Interviewer: The target is a domain of human Myomesin-3, the Ig-like C2-type domain: PYFERPLQWKVTEDCQVQLTCKVTNTKKETRFQWFFQRAEMPDGQYDPETGTGLLCIEELSKKDKGIYRAMVSDDRGEDDTILDLT

The starting nanobody, numbered sequentially along its chain, is: EVQLQASGGGLVQAGGSLRLSCAASGRTSSILVSAWFRQAPGKEREFVTAISGSGLLTSYTDSVKGRFTISRDNAKNTVYLEMNSLKPEDTAVYYCATDTTGTGYGPIDPDDYNYWGQGTQVTVSS

A model of the two together, with the target as the first chain:
């Protein structure tokens, strides 16, 4: 699997910062993981039907600034993408 | 209902500097993201930089990091692009754009922007 669209920020009506990415070449065993400052984030979202990763920060604060990483993997290989929000 | 007017382009020597302006009018409070794109002759339009409406977040394409700075002046509803250490490969028409909808996947995709300025020509001679 690999990232078709790398991790990017955007602004929406509901999210001061929305982090998005898109994965392709996945299968049902493919794992998707979110990380903030090297710590795994269990709260991040991934939709396997569309390959879309999504993380919403409704109100950005100083604690939310840092390095975000998304990682996708299965038995065929792995890929990651990093966004620096410092 | 947002109108954008880009200005500040011109001819400069390599190593020189320019400051582009993008003045917005109309329903400017709806602007979520402002960005600069550029298009060189015979090439596709490419992302240069973006700034959120609050000014808290910016992104730059790798080739301009450390040389270009995006900023905004909310009192004037104007976004600026300060370009330093200009190179001949920076020669292009520079377009400013805004997103008022919040759809799409991020600031680098030109399809995420629903309002566009007319562009301003930047020419960097060697």
């Amino acid at each position: 699997p690999y990232f078709e669209r790398p991790l990017q920020w955007k602004v929406t009506e509901d999210c001061q910062v929305q982090l998005t990415c898109k994965v392709t070449n996945t299968k049902k065993e493919t794992r998707f993981q979110w990380f903030f400052q090297r710590a795994e984030m269990p709260d991040g979202q991934y939709d396997p039907e569309t390959g879309t990763g999504l993380l919403c920060i409704e109100e950005l604060s100083k604690k939310d600034k840092g390095i975000y990483r998304a990682m996708v993997s299965d038995d065929r290989g792995e890929d990651d993408t990093i966004l620096d929000l410092t | 209902e947002v109108q954008l007017q880009a200005s500040g382009g011109g001819l400069v020597q390599a190593g020189g500097s320019l400051r582009l302006s993008c003045a917005a009018s109309g329903r400017t409070s709806s602007i979520l993201v402002s960005a600069w794109f550029r298009q060189a002759p015979g090439k596709e339009r490419e992302f240069v930089t973006a700034i959120s409406g609050s000014g808290l977040l910016t992104s730059y394409t790798d080739s301009v990091k450390g040389r270009f700075t995006i900023s905004r002046d909310n009192a004037k509803n104007t976004v600026y692009l300060e370009m330093n250490s200009l190179k001949p490969e920076d020669t292009a028409v520079y377009y400013c754009a805004t997103d008022t909808t919040g759809t799409g996947y991020g600031p680098i995709d030109p399809d995420d922007y629903n309002y566009w300025g007319q562009g301003t020509q930047v020419t960097v001679s060697s």

Designer: Every structure here is computed, and each change in binding reflects a model's prediction for that variant's interface rather than a measurement.

Interviewer: The first round is P to V at position 107, in the binder's CDR3. Is predicted binding increased, decreased or unchanged?

Designer: The proline has no contacts to go on, because the starting design cannot be placed reliably. Predicted binding is increased, and this becomes the working design. V107 rests against target W9 and hydrogen-bonds through its backbone to target Q8. Valine supplies the backbone NH that proline lacks, which may help the loop lie along this strand.

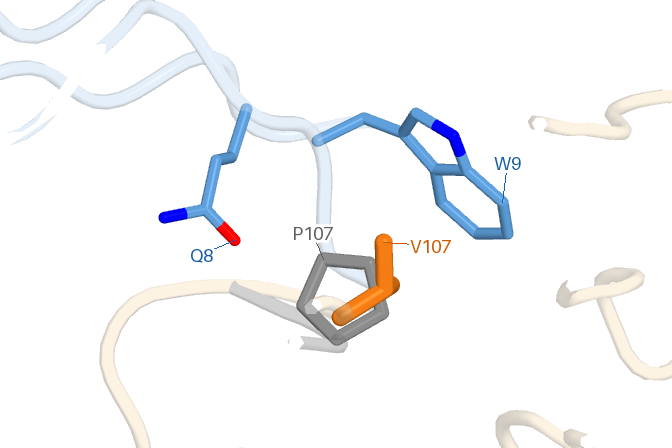
P to V at position 107 near target Q8 and W9, with the old side chain gray, the new one orange and target residues blue. These views use one predicted model apiece and draw its polar contacts as dashes; the description keeps to bonds found in a majority of the models.

Interviewer: Suppose it acquires L to G at position 56 and L to F at 57 in CDR2, plus G to S at 104 and G to I at 106 in CDR3. Which way would binding move?

Designer: Binder L56 contacts target L60 and K65, and L57 lies against target W9, V17 and L60. Binder G104 has a backbone hydrogen bond to target K10, while G106 grazes the target's Q8 to K10. Binding is predicted to move sharply downward, leaving no dependable pose. Disturbed hydrophobic packing or a stiffer CDR3 could be responsible.

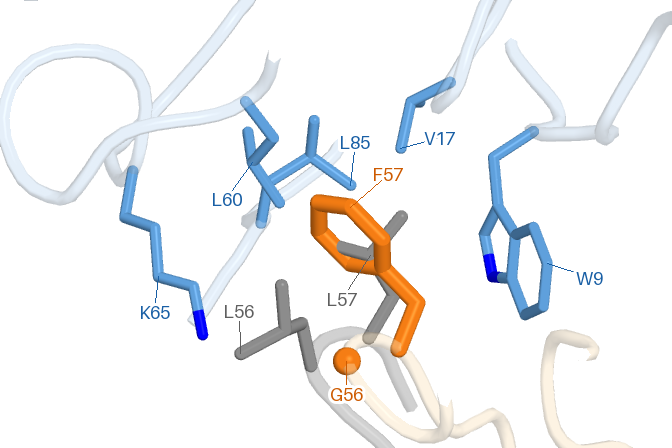
L to F at position 57 and L to G at 56, with target W9, V17, L60 and K65.

Interviewer: Is binding lower or higher after S to K at position 59 and G to V at 104?

Designer: Binder S59, in CDR2, hydrogen-bonds to target W9, and G104 to target K10. Predicted binding is lower, and the placement becomes uncertain. Both substitutions add bulk where a small residue makes a hydrogen bond, so either might crowd the interface.

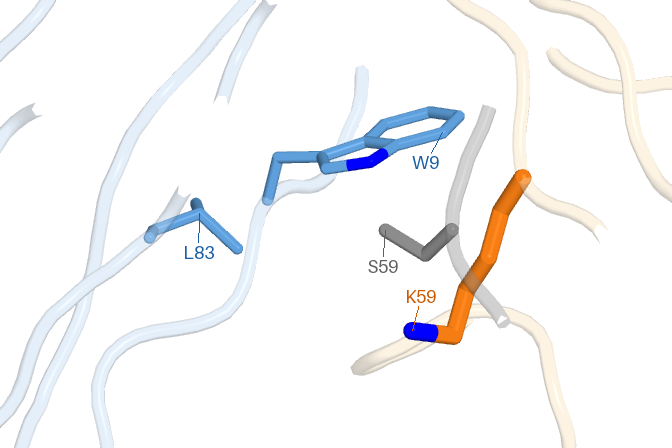
S to K at position 59, with target W9 and L83.

Interviewer: What do V to G at position 33 and G to D at 104 do to complex formation?

Designer: Binder V33, in CDR1, sits against target W9 and V11, and G104 still holds target K10. Complex formation is predicted to be strongly disfavoured, with no settled pose. Serine, valine and aspartate at 104 all appear in losing variants, hinting that glycine suits the spot, though none is tested alone.

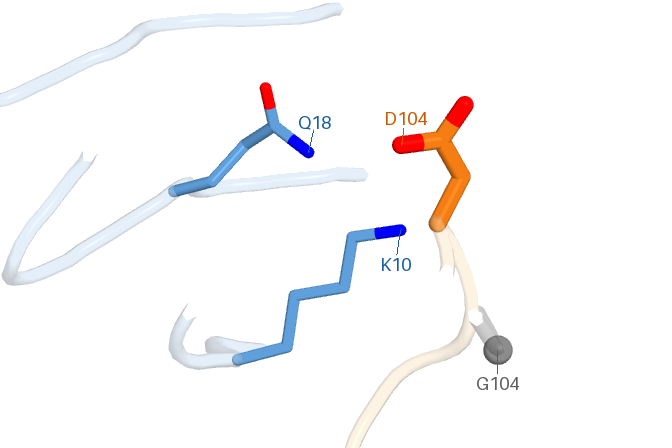
G to D at position 104, laid onto the earlier design's pose, with target K10 and Q18.

Interviewer: Does G to Q at position 106, by itself, make a weaker binder?

Designer: The glycine only brushes target Q8, W9 and K10. Yes, the prediction is weaker, and the model can no longer place the binder with confidence. Those faint contacts don't explain the loss.

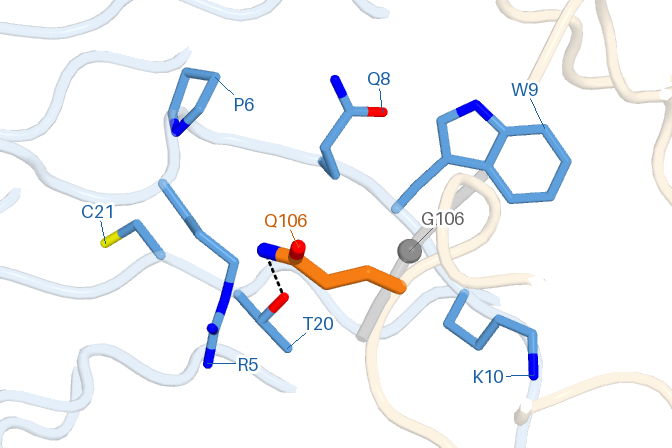
G to Q at position 106, with target R5, P6, Q8, W9, K10 and T20.

Interviewer: With Y to F at position 105, is the variant stronger or weaker than the working design?

Designer: This CDR3 tyrosine leans on target R5 and makes a backbone hydrogen bond to target T20. The variant is predicted to be stronger and is carried forward. F105 keeps both interactions and also packs against target Q8, T20, C21 and K22, although binder L56 leaves target L60. Shedding the hydroxyl probably lets the ring settle closer against these strands.

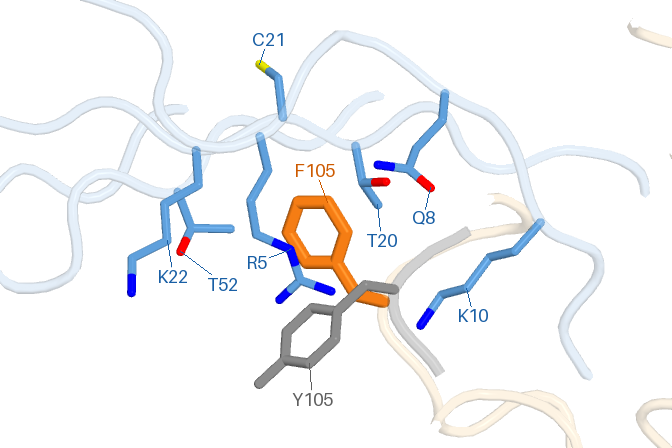
Y to F at position 105, with target R5, Q8, T20, C21 and K22.

Interviewer: Classify the effect of L to A at position 56, S to Y at 59, T to V at 103 and F to D at 105.

Designer: Binder L56 has a backbone hydrogen bond to target K65, S59 bonds to and rests on target W9, T103 skims target K10, and F105 has the contacts just described. Predicted binding is greatly decreased, with no trustworthy pose. Trading a well-packed ring for a small charged group is a plausible cause, but it isn't isolated.

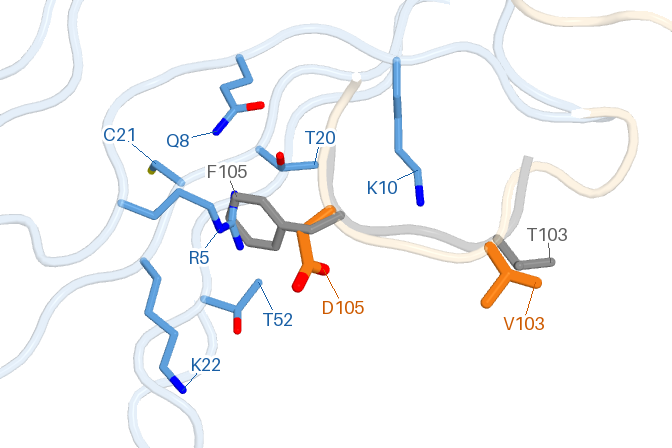
F to D at position 105 and T to V at 103, with target R5, K10, T20, C21 and K22.

Interviewer: If the working design takes G to S at position 102 and G to D at 106, where would binding go?

Designer: Both CDR3 glycines touch the target lightly, G102 at its K10, V11 and T12, and G106 at its Q8 to K10 and T20. Far downward, the model predicts, and the pose is lost. Such slight contacts offer no explanation, though the loop's shape may change.

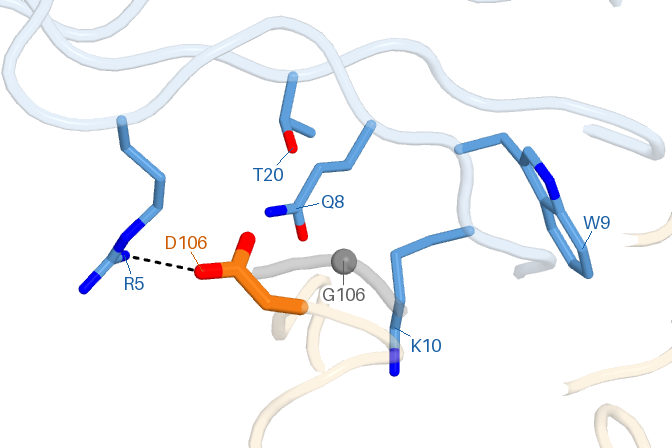
G to D at position 106, with target R5, Q8, W9, K10 and T20.

Interviewer: Is binding lower or higher after V to A at position 107?

Designer: The valine packs against target W9 and makes backbone hydrogen bonds with target Q8 and W9. Binding is predicted to be lower. Alanine keeps all these interactions, so the contacts alone don't account for it. Valine may cover the tryptophan better, and its branched side chain favours an extended backbone.

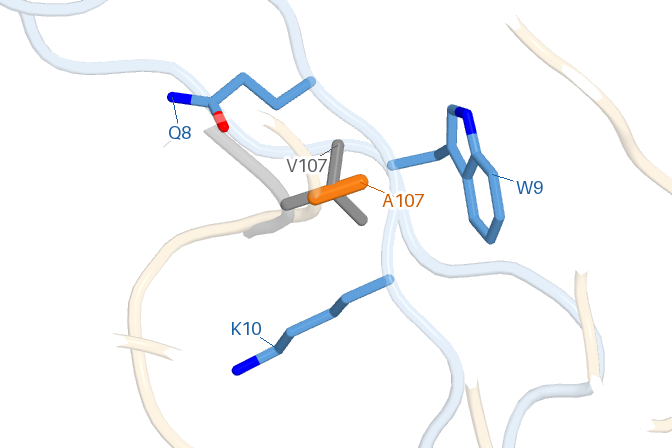
V to A at position 107, with target Q8, W9 and K10.

Interviewer: Predict what I to D at position 108 does to complex formation.

Designer: This CDR3 isoleucine lies against target Q8 and bonds to it through the backbone. Complex formation is predicted to be disfavoured. D108 keeps that bond, adds another to Q8 and forms a salt bridge with target R5, while binder F105 reaches target T52. But binder V107 loses its backbone pairing with target W9, S59 stops packing there, and F105 leaves target Q8. The new polar contacts seem not to repay those losses.

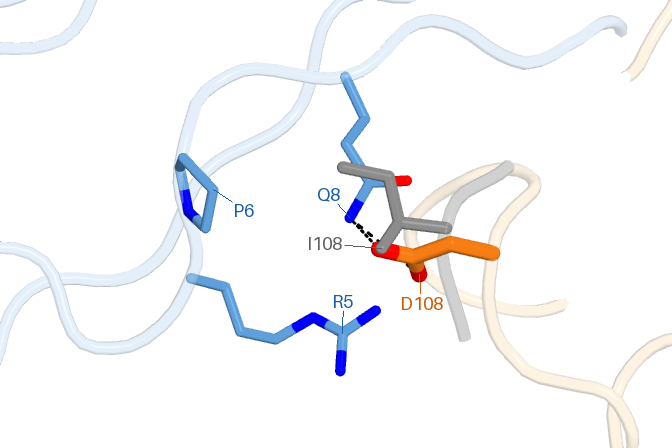
I to D at position 108, with target R5, P6 and Q8.

Interviewer: Do S to F at position 59 and I to Q at 108 weaken the binder?

Designer: Binder S59 bonds to and packs against target W9, and I108 holds target Q8. Yes, it is predicted to be much weaker, with no clear placement. Lysine, tyrosine and phenylalanine at 59 all accompany losses, suggesting limited room, although each comes with other substitutions.

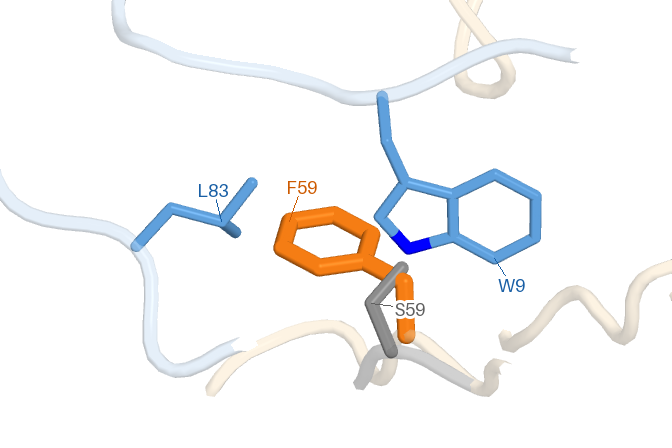
S to F at position 59, with target W9 and L83.

Interviewer: Is the variant with A to Y at position 50 stronger or weaker?

Designer: This CDR2 alanine sits against target W9. The variant is predicted to be far weaker and has no reliable pose. As the only substitution, it is better evidence that space around W9 is tight. Tyrosine probably takes room the tryptophan needs.

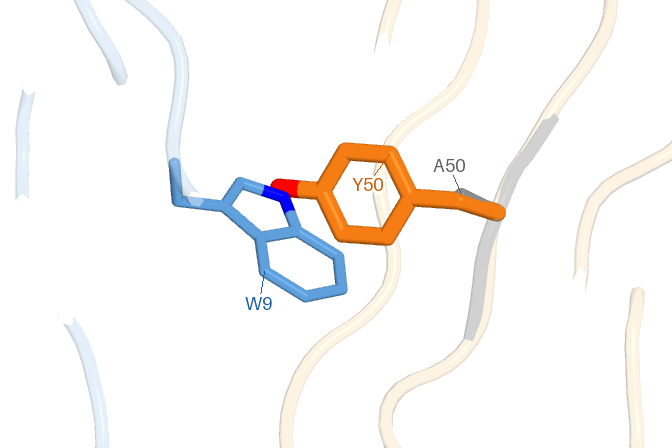
A to Y at position 50, laid onto the earlier design's pose, with target W9.

Interviewer: Take V to T at position 33, S to A at 52, L to Y at 56 and G to Q at 106. Increased, decreased or unchanged?

Designer: Binder V33 touches target W9 and V11, S52 in CDR2 touches W9, L56 bonds to target K65, and G106 grazes target Q8 to K10 and T20. Predicted binding is increased, and all four enter the working design.

Binder T33 and A52 both pack against target W9. Y56 rests on target Q16 and bonds to its backbone. Q106 hydrogen-bonds to target T20 and the backbone of P6, and lies against Q8. Elsewhere, binder D99 gains a salt bridge with target K10 and L57 swaps target L60 for L85, while G104 lets go of target K10 and F105 of target Q8. Glutamine at 106 loses on its own in an earlier design, so its value seems to depend on context, and no single substitution gets the credit.

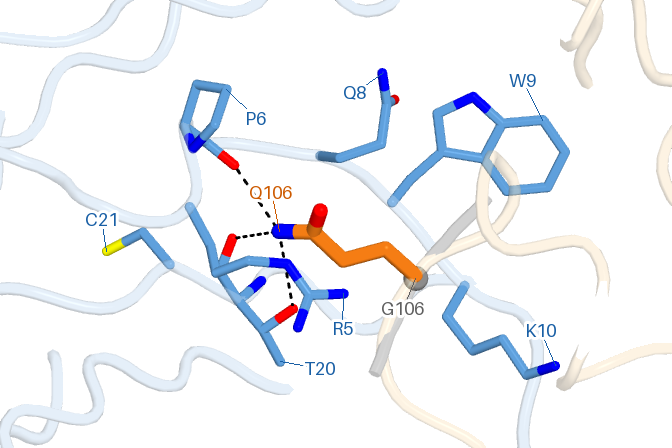
G to Q at position 106, with target R5, P6, Q8 and T20.

Interviewer: Were it to acquire L to F at position 32 and P to E at 110, which way would binding move?

Designer: Binder L32, in CDR1, contacts target V11, while P110, in CDR3, has no lasting contact. Upward, by prediction, and both are kept. F32 spreads across target V11, T12 and E13, and E110 still makes no stable contact. Binder G102, T103 and G104 gain backbone hydrogen bonds to target E13, K10 and Q18, respectively. The larger ring may cover that target loop better, but removing proline could also let CDR3 settle.

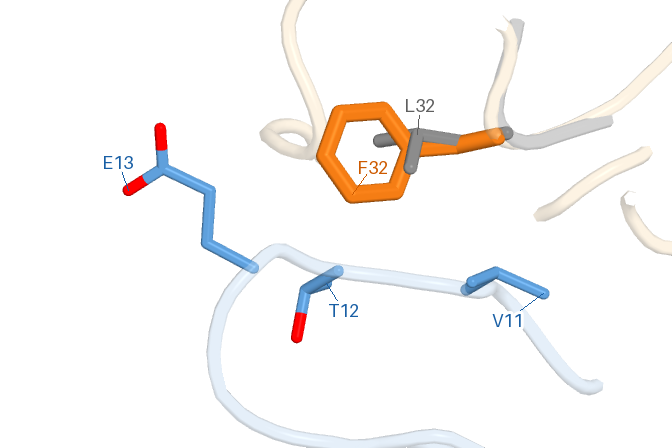
L to F at position 32, with target V11, T12 and E13.

Interviewer: Is binding lower or higher after F to L at position 32, Y to L at 56, Q to G at 106 and V to P at 107?

Designer: Binder F32 covers target V11 to E13, and Y56 contacts target Q16 and L60. Q106 bonds to target R5, P6 and T20, and V107 lies on target Q8 and W9. Predicted binding is much lower. L32 keeps only target V11, L56 only target L60, and G106 makes just glancing contact. P107 still packs but loses the backbone pairing with target W9, as expected without an NH. Binder G102 and G104 lose their bonds too, and small gains at F105 and I108 apparently cannot compensate.

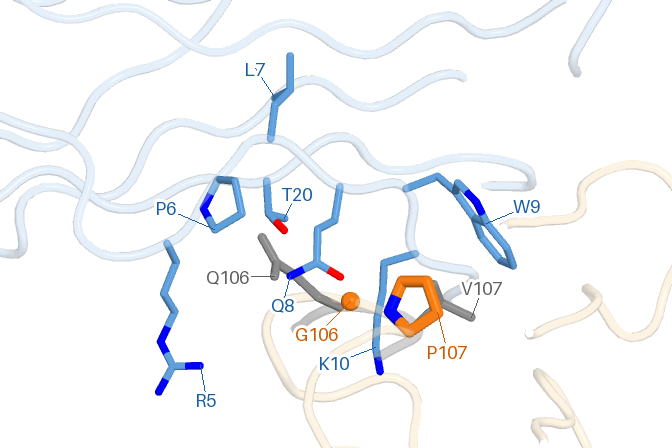
Q to G at position 106 and V to P at 107, with target R5, P6, Q8, W9 and T20.

Interviewer: How does complex formation respond to T to N at position 33, D to K at 99, T to I at 103 and F to Q at 105?

Designer: Binder T33 touches target W9, D99 and T103 both engage target K10, and F105 lies on target R5, T20 and C21. It is predicted to be heavily disfavoured, and no firm pose emerges. Putting lysine opposite a lysine and removing the ring are both plausible causes.

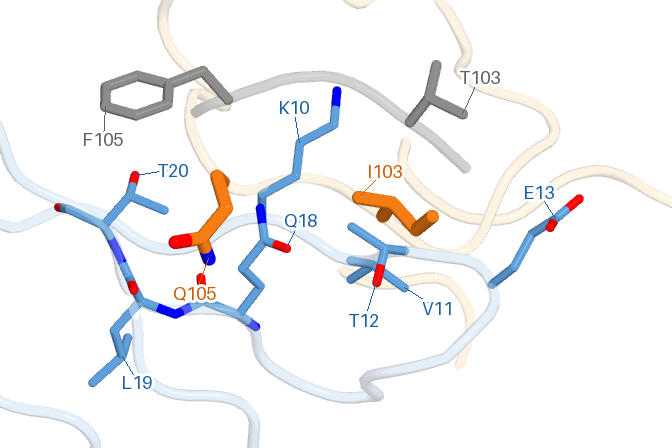
F to Q at position 105 and T to I at 103, laid onto the earlier design's pose, with target K10, Q18 and T20.

Interviewer: Do Y to F at position 56, T to R at 58, G to K at 102 and T to R at 103 make a weaker binder?

Designer: Binder Y56 bonds to target Q16, T58 skims target W9, and the backbones of G102 and T103 bond to target E13 and K10. Yes, far weaker in the prediction. F56 lacks the hydroxyl, loses target Q16 and lies against target L60 and K65. R58 still only skims, and K102 and R103 keep the backbone bonds. K102 now packs against target T12 and E13, while binder F32 loses V11 to E13 altogether. The lysine may displace that ring, a loss that new contacts at binder L57, S59 and F105 seem not to offset.

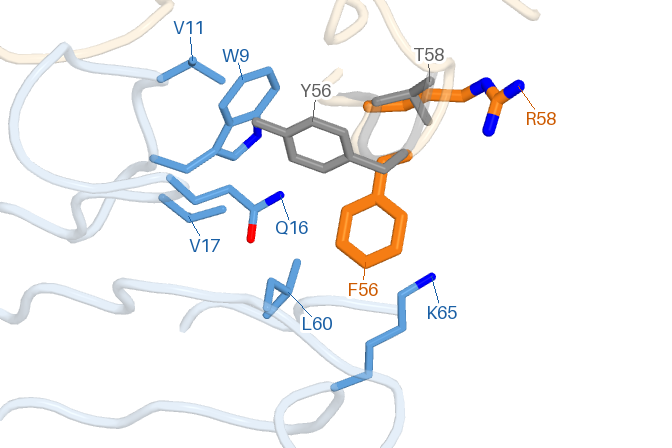
Y to F at position 56 and T to R at 58, with target W9, Q16, L60 and K65.

Interviewer: Stronger or weaker with T to V at position 33, Y to L at 56, F to Y at 105 and V to P at 107?

Designer: Binder T33 and V107 contact target W9, Y56 holds target Q16 and L60, and F105 sits on target R5, T20 and C21. Much weaker, the model predicts, with no convincing placement. All four restore starting residues, and the loss fits the earlier single substitutions favouring F105 and V107.

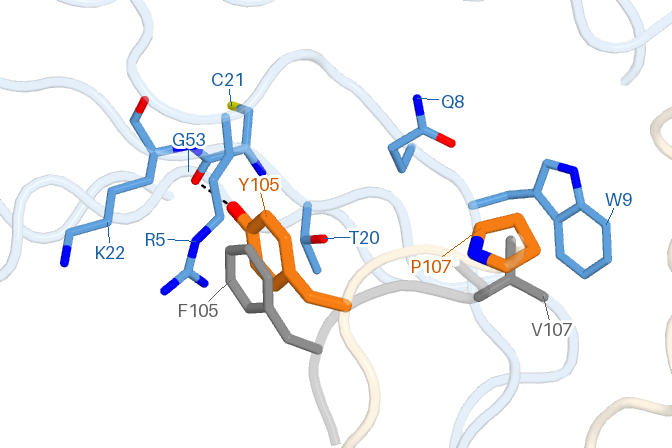
F to Y at position 105 and V to P at 107, with target R5, Q8, W9, T20 and C21.

Interviewer: Classify A to Y at position 52, T to S at 58, F to W at 105 and D to V at 109.

Designer: Binder A52 packs against target W9 and T58 brushes it. F105 lies on target R5, T20 and C21, and D109 forms a salt bridge with that R5. Predicted binding is steeply decreased, and the pose is unresolved. Crowding by either larger ring, or the missing salt bridge, could contribute.

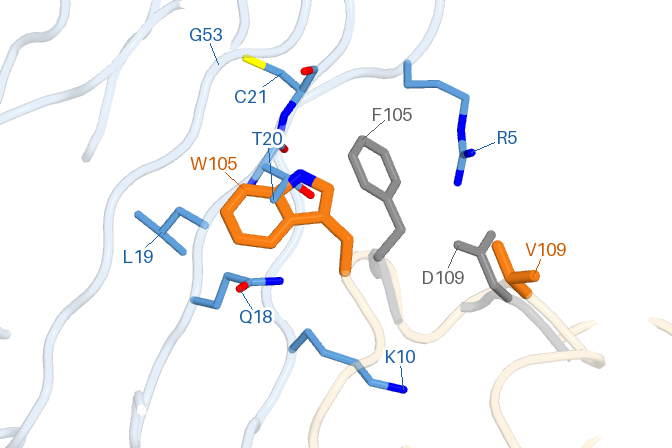
F to W at position 105 and D to V at 109, laid onto the earlier design's pose, with target R5, T20 and C21.

Interviewer: Which design comes out best overall?

Designer: The working design from round 14, predicted to bind far better than the start and with a confidently modelled interface. It carries F32, T33, A52, Y56, F105, Q106, V107 and E110: EVQLQASGGGLVQAGGSLRLSCAASGRTSSIFTSAWFRQAPGKEREFVTAIAGSGYLTSYTDSVKGRFTISRDNAKNTVYLEMNSLKPEDTAVYYCATDTTGTGFQVIDEDDYNYWGQGTQVTVSS

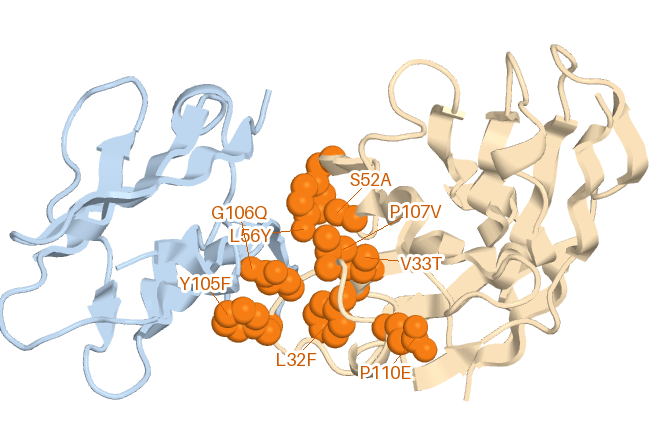
The final complex, with the target pale blue, the binder pale orange and side chains that differ from the start as orange spheres.

Interviewer: What does this target want from a binder?

Designer: The predictions favour surrounding target W9 with compact side chains at binder positions 33, 50, 52 and 59, alongside L57 and V107. They favour a CDR3 whose backbone bonds along the target, with glycines at 102 and 104, valine at 107 and isoleucine at 108 against target Q8. Phenylalanine at 105 suits the surface at target R5, T20 and C21. Binder D99 and D112 pair with target K10, and D109 with target R5. Binder F32 over target V11 to E13, Y56 at target Q16 and Q106 at target T20 are also favoured, though only in combination with other substitutions.

The predictions argue against bulk at 50, proline or alanine at 107, tyrosine at 105 and aspartate at 108. Less certainly, they also discourage large residues at 52 and 59, replacing those glycines, and removing the acidic partners of target K10 and R5.